Side-chain edits in a nanobody designed against RNA-binding protein 25

The target, RNA-binding protein 25, was represented by this sequence: MGHHHHHHMKRKHIKSLIEKIPTAKPELFAYPLDWSIVDSILMERRIRPWINKKIIEYIGEEEATLVDFVCSKVMAHSSPQSILDDVAMVLDEEAEVFIVKMWRLLIYETEAKKIGLVK

The starting binder was a nanobody (VHH) with this sequence: QVQLVESGGGLVQVGGSLRLSCVVSGSDFEYSGVGWYRQAPGKRREMVADIFSVVDIDYAGSVKGRFTISRDNAKKTSYLQMNNVKPEDTGVYYCRLFTRRSYWGQGTQVTVSS

Predicted structure:
């Protein structure tokens, strides 16, 4: 009973959180991201591995310089449009999808950590 | 010392189902993305599916709606459920772990027969 009750509350919080993340690009890029939670631990554990995965998917090979560049722009609190414009020179038409997905991930990870769904 | 071991491959009839497993050791599995790739003879290795989080699950267009990727972080295992298989699904299936670098398994053979 206790485990079942905890599972329902966690699942309800996760579902509620996901529903709050904007789906349209203008609202997504305007979301008030909690930058105080975007630290080196979050970047190294979650965000950098994800960026590496996506860049491998788009380019077909590991590209550490591009990964480092995107990570540095996130840590500098750059706007999502600014990062999009920069990576578009390399990723072309895939750049918008990449940054949109990255921003959804950033919002999810920071909000989940803020309410104790993740450590 | 990171190891990925795929299992569950074999012979399956067209329209059938098969579940692949990838057990990962020696890493922080729960923080890493995991993917499934496949390679048919004479072709390049291609992405099939990957999962990073509840908001980031991707599929190749050719398997969308037929294959489902999942993960069990407690068991450090990823699953690929293959439904309604087709002859073009034949190949060696590889598990890939995304950390600062990529790690690959040895592969498991899937053969679709009519």
């Amino acid at each position: 009973m206790g485990h079942h009750h905890h599972h329902h509350m966690k699942r309800k919080h996760i579902k509620s959180l996901i529903e709050k993340i904007p789906t349209a690009k203008p609202e997504l890029f305007a979301y008030p991201l909690d930058w105080s939670i975007v630290d080196s631990i979050l970047m190294e554990r979650r965000i950098r591995p994800w960026i590496n995965k996506k860049i491998i998917e788009y380019i077909g090979e590991e590209e550490a310089t591009l990964v480092d560049f995107v990570c540095s722009k996130v840590m500098a609190h750059s706007s999502p449009q600014s990062i999009l414009d920069d990576v578009a020179m390399v990723l072309d038409e895939e750049a918008e999808v990449f940054i949109v997905k990255m921003w959804r991930l950033l919002i999810y990870e920071t909000e989940a950590k803020k309410i104790g769904l993740v450590k | 010392q990171v190891q990925l071991v795929e299992s569950g491959g074999g012979l399956v009839q067209v329209g059938g189902s098969l579940r692949l497993s990838c057990v990962v050791s020696g890493s922080d599995f729960e923080y890493s993305g995991v993917g499934w790739y496949r390679q048919a003879p004479g072709k390049r290795r291609e992405m099939v599916a990957d999962i990073f989080s509840v908001v980031d699950i991707d599929y190749a267009g050719s398997v969308k709606g037929r294959f489902t990727i999942s993960r069990d972080n407690a068991k450090k295992t990823s699953y690929l459920q293959m439904n309604n298989v087709k002859p073009e699904d034949t190949g060696v299936y590889y598990c890939r772990l995304f950390t600062r670098r990529s790690y690959w398994g040895q592969g498991t053979q899937v053969t679709v027969s009519s």

All structures and all effects on binding were computed, and none was measured. Residues were numbered sequentially along each chain, not by an antibody scheme.

The site was largely helical. On the target, a nonpolar surface formed by Ile18, Pro49, Trp50, Leu105 and Tyr108 lay beside the basic residues Arg45, Arg46, Lys53, Lys54 and Lys101, with acidic Glu44 and Glu57 nearby. The starting binder covered the nonpolar surface with Phe52, Val54 and Val55 of CDR2 and met the lysines with Asp50, Asp56 and Asp58 of the same loop. CDR1 lay against the target's arginines, and CDR3 reached its Glu44 and Lys53. This design served as the initial running best.

1. Aspartate in place of Tyr31, in CDR1, gave a higher predicted affinity. The tyrosine had rested against target Arg45 and formed a hydrogen bond to it. The aspartate kept the packing, lost that bond and made a backbone hydrogen bond to target Arg46. A negative charge probably suited these neighbouring arginines, and the mutant became the running best.

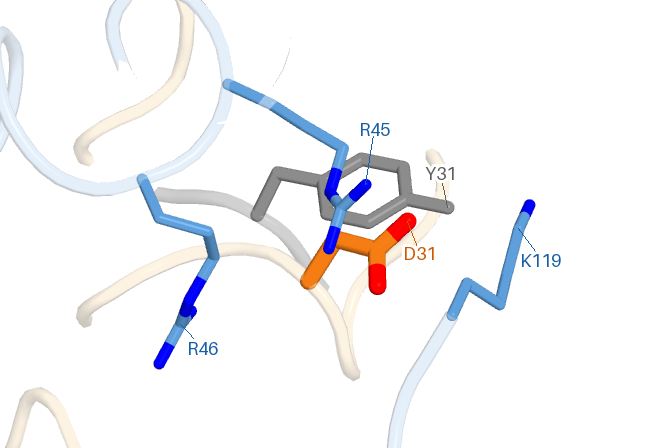
Aspartate (orange) in place of Tyr31 (gray), with target Arg45, Arg46 and Lys119 in blue. Dashes in these pictures mark polar contacts in a single prediction; a bond that most other predictions lack is treated as absent in the text.

2. With glycine in place of Arg101, in CDR3, the mutant came out ahead in the prediction. The arginine had found no stable partner, whereas the glycine made a backbone hydrogen bond to target Asn52. Binder Ser102 also gained a hydrogen bond to target Glu62, although binder Val55 parted from target Leu105. Removing a long, unpaired cation near a largely basic site may have helped the loop settle. The edit was carried forward.

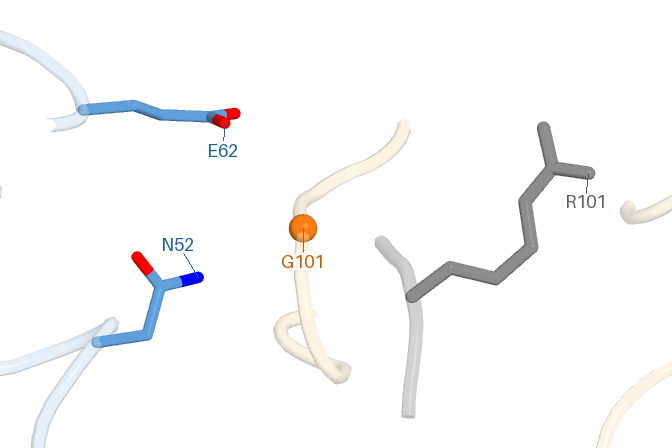
Glycine in place of Arg101, with target Asn52 and Glu62.

3. Glutamate in place of Asp50, in CDR2, lowered the predicted affinity. Both acids formed a salt bridge with target Lys53 and lay near the like charge of target Glu57, but only aspartate also packed against the lysine. Binder Phe52 lost its contacts with target Pro49 and Lys53, and the salt bridge of binder Asp56 moved from target Lys53 to Lys54. The longer side chain apparently disturbed its neighbours without relieving the repulsion, and Asp50 was retained.

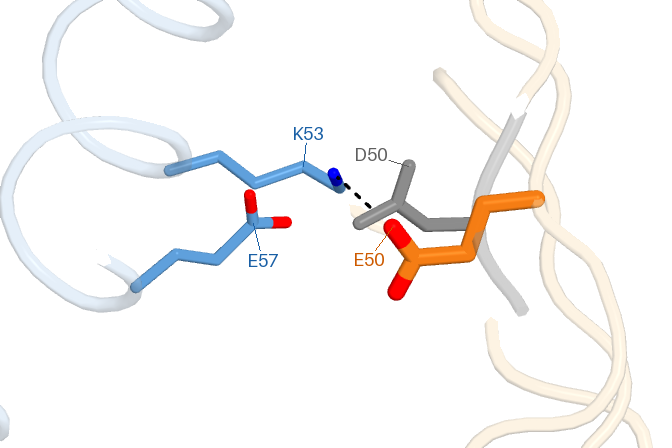
Glutamate in place of Asp50, with target Lys53 and Glu57.

4. Methionine in place of Val54, in CDR2, left the predicted affinity about the same. Valine had touched target Ile14, Ile18 and Tyr108, while methionine touched only Ile18. The narrower contact carried no evident cost, which suggested some tolerance for another nonpolar side chain. The running best kept its valine.

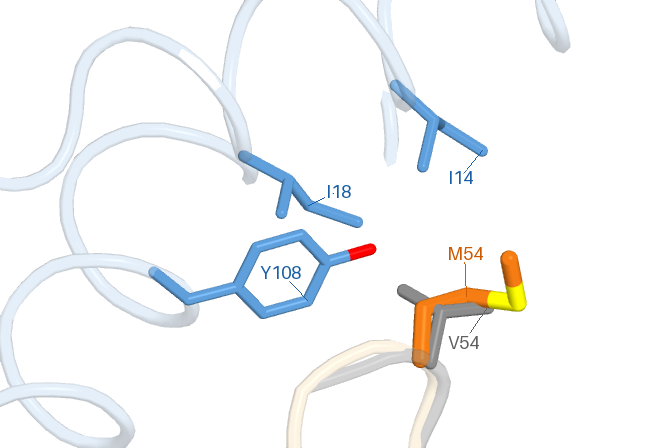
Methionine in place of Val54, with target Ile14, Ile18 and Tyr108.

5. A mutant with leucine in place of Asp31, tryptophan in place of Phe52, serine in place of Asp58 and tyrosine in place of Gly101 came out far behind in the prediction. It could not be placed reliably on the target, so its contacts were unknown. The edits removed acids that had paired with target Arg45, Lys54 and Lys101, enlarged the ring beside target Trp50 and added bulk near target Asn52. This mutant alone could not show which change mattered, and none was kept.

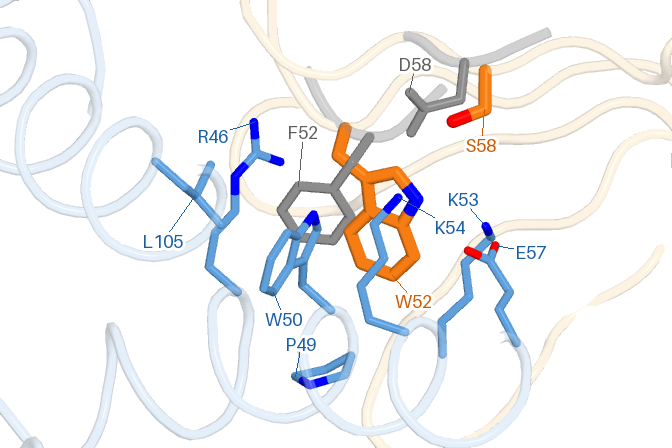
Tryptophan in place of Phe52 and serine in place of Asp58, with target Arg46, Pro49, Trp50, Lys53, Lys54, Glu57 and Leu105.

6. Tryptophan in place of Phe52, made alone, gave a far lower predicted affinity. The phenylalanine had sat among target Arg46, Pro49, Trp50, Lys53 and Leu105, and the tryptophan no longer packed against Arg46 or Lys53. Binder Ser102 lost its bond to target Glu62, and new salt bridges elsewhere did not compensate. The larger ring probably fitted this spot poorly, which could have been enough to account for the preceding result. Phe52 stayed.

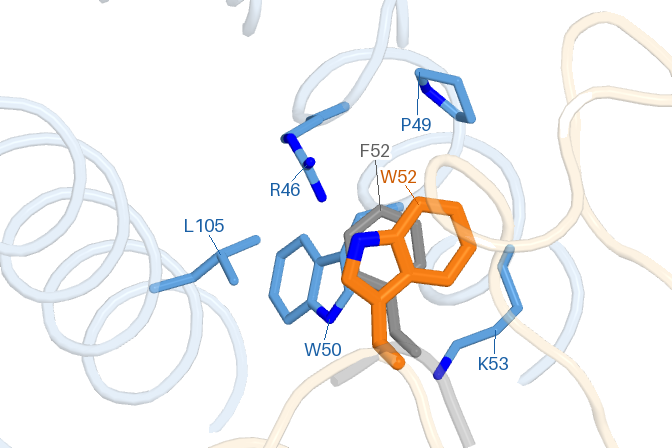
Tryptophan in place of Phe52, with target Arg46, Pro49, Trp50, Lys53 and Leu105.

7. Glutamate in place of Asp56, in CDR2, came out behind in the prediction. The aspartate had packed against target Trp50, hydrogen-bonded to it and paired with target Lys53. Glutamate gave up the polar interactions and lay against target Trp50, Lys101 and Leu105, while the contacts of binder Phe52, Ser53 and Val55 shifted. The added length seemed to be accommodated only by rearranging the loop, and the edit was dropped.

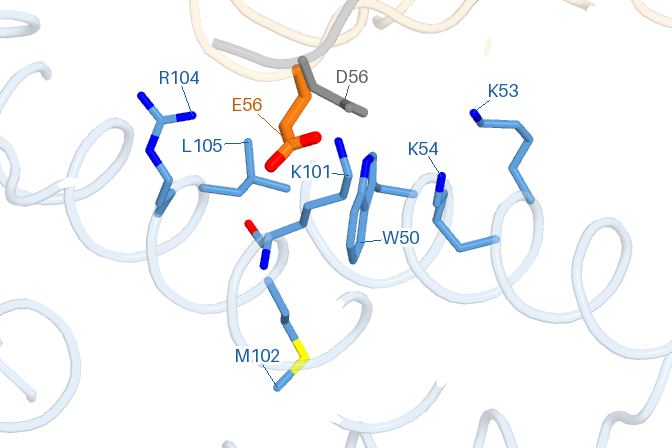
Glutamate in place of Asp56, with target residues including Trp50, Lys53, Lys101 and Leu105.

8. With leucine in place of Glu30, in CDR1, predicted affinity was lower. Either residue made the same backbone hydrogen bond to target Arg46, so the contacts did not explain the difference. A loss of longer-range attraction to the target's arginines was one possibility. Glu30 was retained.

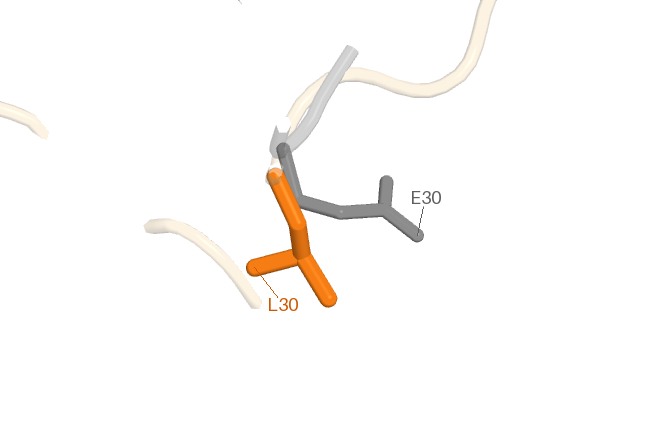
Leucine in place of Glu30, with no target residue near enough to be drawn.

9. Tryptophan in place of Asp56 put the mutant far behind in the prediction. No dependable complex emerged, so nothing could be compared with the aspartate's bonds to target Trp50 and Lys53. Together with the glutamate result, this suggested that the position had little room for a larger side chain. The running best was unchanged.

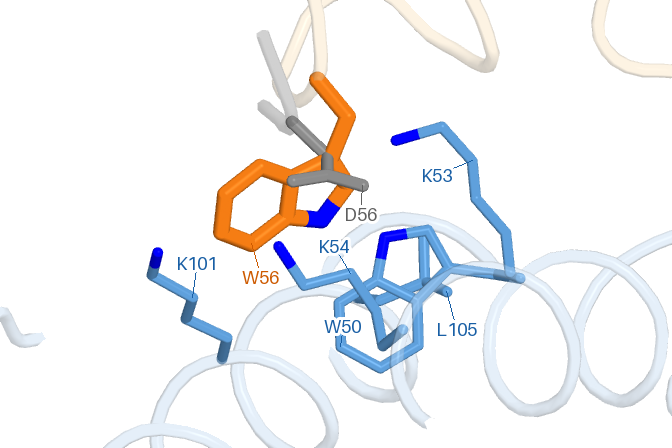
Tryptophan in place of Asp56, with target Trp50, Lys53, Lys54, Lys101 and Leu105.

10. Tyrosine in place of Asp50, lysine in place of Arg96, leucine in place of Arg100 and threonine in place of Ser102 together gave a far lower predicted affinity. In the running best, Asp50 had paired with target Lys53, and the CDR3 residues Arg96, Arg100 and Ser102 had met target Ile56, Arg48 and Glu62, respectively. The mutant's position on the target was too uncertain to interpret. No single edit could be blamed, and all were discarded.

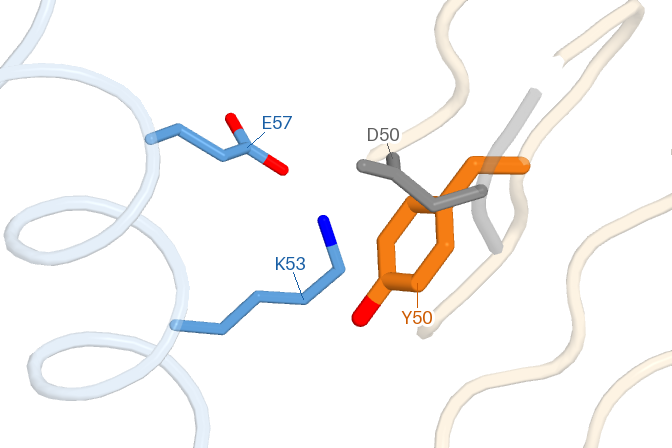
Tyrosine in place of Asp50, with target Lys53 and Glu57.

11. Histidine in place of Gly101 came out about level in the prediction. The glycine's backbone hydrogen bond to target Asn52 gave way to glancing contact with target Asn52 and Glu62. That bond therefore seemed dispensable, but the histidine offered no advantage and was not adopted.

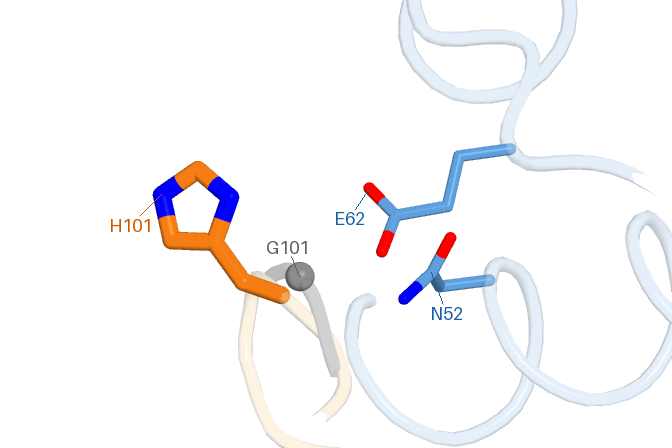
Histidine in place of Gly101, with target Asn52 and Glu62.

12. With asparagine in place of Gly101, predicted affinity was essentially unchanged. The backbone hydrogen bond to target Asn52 persisted. Because glycine, histidine and asparagine fared alike, the earlier gain at this position probably owed more to the removal of arginine than to any special property of glycine. Gly101 remained in the running best.

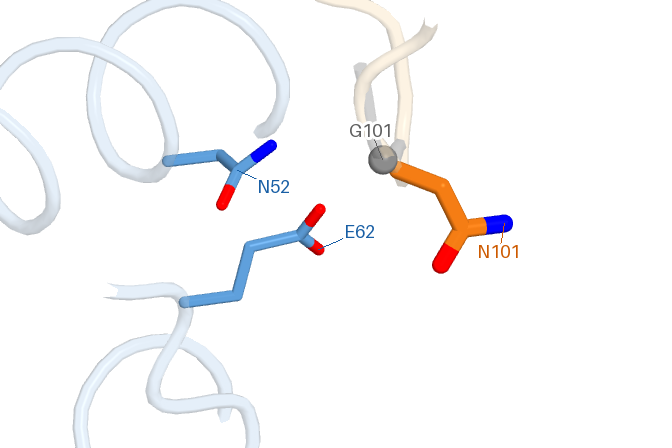
Asparagine in place of Gly101, with target Asn52 and Glu62.

13. Valine in place of Phe52 made the predicted affinity far lower. The valine still reached target Trp50 and Lys53, but not Arg46, Pro49 or Leu105. With both a smaller and a larger nonpolar residue strongly disfavored, the position appeared to depend on the size and shape of the phenyl ring, and hydrophobicity alone seemed insufficient. The phenylalanine was kept.

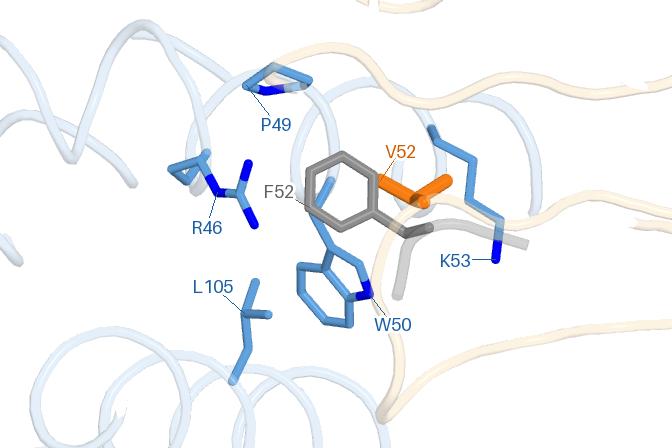
Valine in place of Phe52, with target Arg46, Pro49, Trp50, Lys53 and Leu105.

14. Alanine in place of Asp56 came out ahead in the prediction. It gave up the hydrogen bond to target Trp50 and the salt bridge with target Lys53, and only grazed Trp50 and Leu105. However, binder Asp58 took over the pairing with Lys53, and binder Val55 regained Leu105. Binder Phe52 lost its packing against target Arg46 and Leu105, and binder Ser102 its bond to target Glu62, so the contacts alone gave a mixed picture. A small, neutral residue may have eased crowding and avoided the cost of stripping water from an acid beside a nonpolar surface. This mutant became the running best.

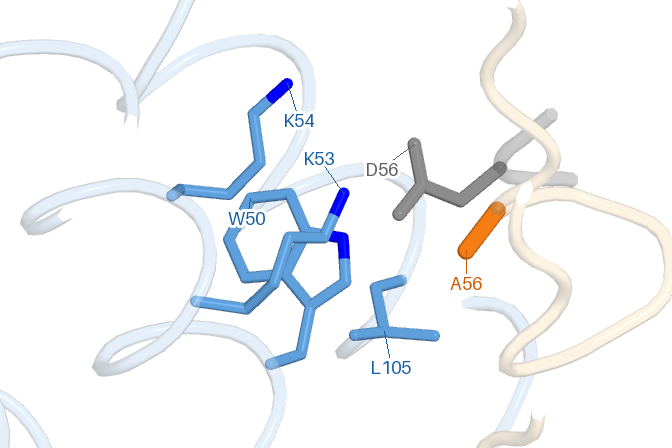
Alanine in place of Asp56, with target Trp50, Lys53, Lys54 and Leu105.

15. A mutant combining tyrosine in place of Asp50, threonine in place of Val55, tyrosine in place of Phe98 and methionine in place of Arg100 had a far lower predicted affinity. It yielded no trustworthy binding geometry. The edits removed the charges that had paired with target Lys53 and Glu44. They also added hydroxyl groups where Val55 had met target Ile18, Leu105 and Tyr108 and where Phe98 had met Lys53. Any of these changes might have contributed, and none was carried forward.

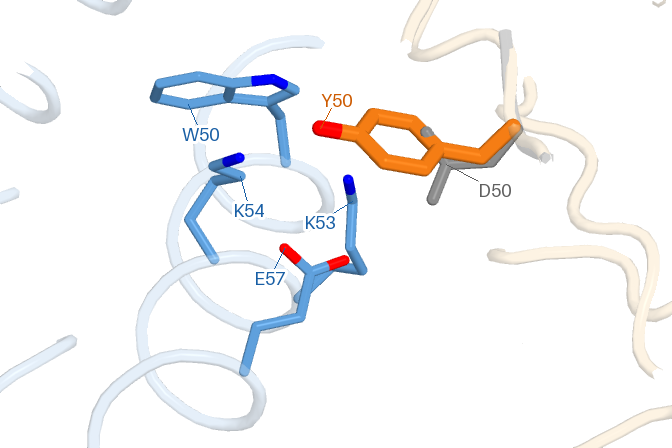
Tyrosine in place of Asp50, superimposed on the earlier design's pose, with target Trp50, Lys53, Lys54 and Glu57.

16. With histidine in place of Ala56, the mutant fell far behind in the prediction. Where alanine had made only light contact, histidine pressed against target Trp50, Lys101, Arg104 and Leu105 and hydrogen-bonded to the backbone of Lys101. Binder Val55 meanwhile lost Leu105. As with glutamate and tryptophan, bulk here probably interfered with the seating of CDR2, whatever contacts it added. Ala56 was retained.

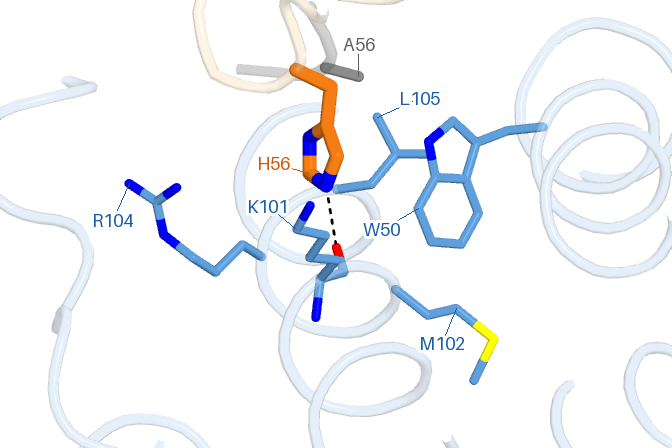
Histidine in place of Ala56, with target Trp50, Lys101, Met102, Arg104 and Leu105.

17. Tyrosine in place of Asp31, glycine in place of Asp50, glutamate in place of Asp58 and proline in place of Arg100 together raised the predicted affinity. The restored Tyr31 lay against target Lys119, whereas the aspartate had paired with target Arg45. Gly50 and Pro100 made no lasting contact, so their predecessors' salt bridges to target Lys53 and Glu44 disappeared, as did the repulsion between Asp50 and target Glu57. Glu58 kept the salt bridge to target Lys54 but not those to Lys53 and Lys101. It hydrogen-bonded to target Trp50 and packed against Trp50, Lys53 and Lys54, still near Glu57. Elsewhere, binder Ser32 met target Arg45, binder Gly33 formed a main-chain hydrogen bond with that arginine's backbone, and framework Met47 met target Lys53. Binder Val54 and Phe98 left target Ile18 and Lys53, respectively. The binder seemed to have reseated itself, although no edit could be credited separately, and all were kept.

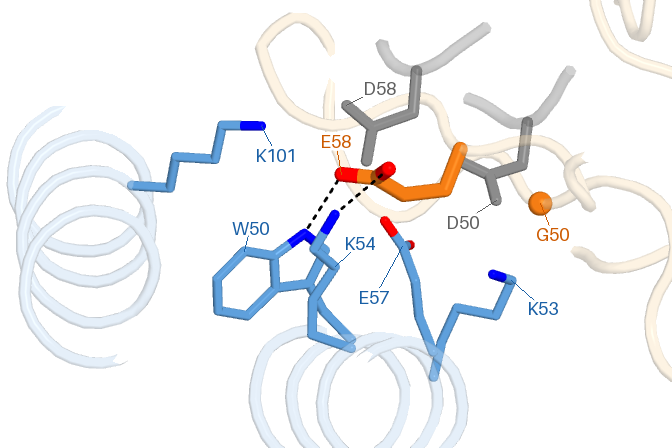
Glutamate in place of Asp58 and glycine in place of Asp50, with target Trp50, Lys53, Lys54, Glu57 and Lys101.

This last mutant was the best design overall, with a far higher predicted affinity than the starting nanobody and a confidently modelled interface. It differed from the start by Gly50, Ala56, Glu58, Pro100 and Gly101, position 31 having returned to tyrosine.

Its sequence was: QVQLVESGGGLVQVGGSLRLSCVVSGSDFEYSGVGWYRQAPGKRREMVAGIFSVVAIEYAGSVKGRFTISRDNAKKTSYLQMNNVKPEDTGVYYCRLFTPGSYWGQGTQVTVSS

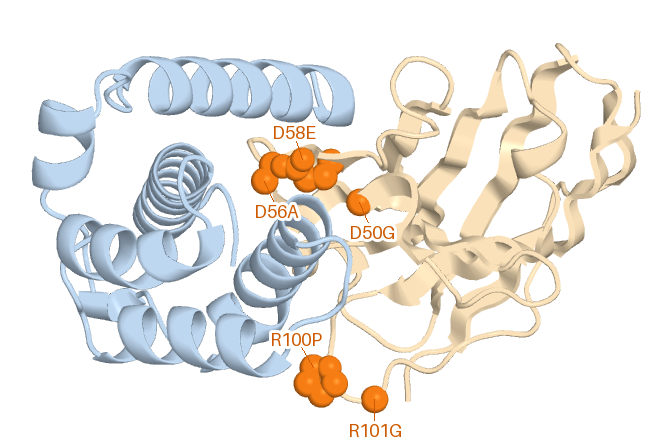
The whole final complex, with the target in pale blue, the binder in pale orange and the side chains that differ from the start as orange spheres.

Taken together, the predictions favored an interface carried by CDR2. Binder position 52 called for phenylalanine, set against target Pro49, Trp50 and Lys53. Nonpolar side chains at 54 and 55 covered target Ile14, Ile18, Leu105 and Tyr108, and Ser53 hydrogen-bonded to target Glu109 in the final model. Position 56 did best with a small, neutral residue, while an acid at 58 paired with target Lys54. In CDR1, the predictions favored glutamate over leucine at 30, and the final loop held target Arg45 and Arg46 largely through backbone hydrogen bonds. Aspartate at 31 helped on its own but was not required, and glycine at 50, glutamate at 58 and proline at 100 were supported only in combination. The predictions argued against tryptophan or valine at 52, side chains larger than aspartate at 56, glutamate at 50 and arginine at 101. Tyrosine at 50 also appeared in strongly disfavored mutants, although it was never tested alone.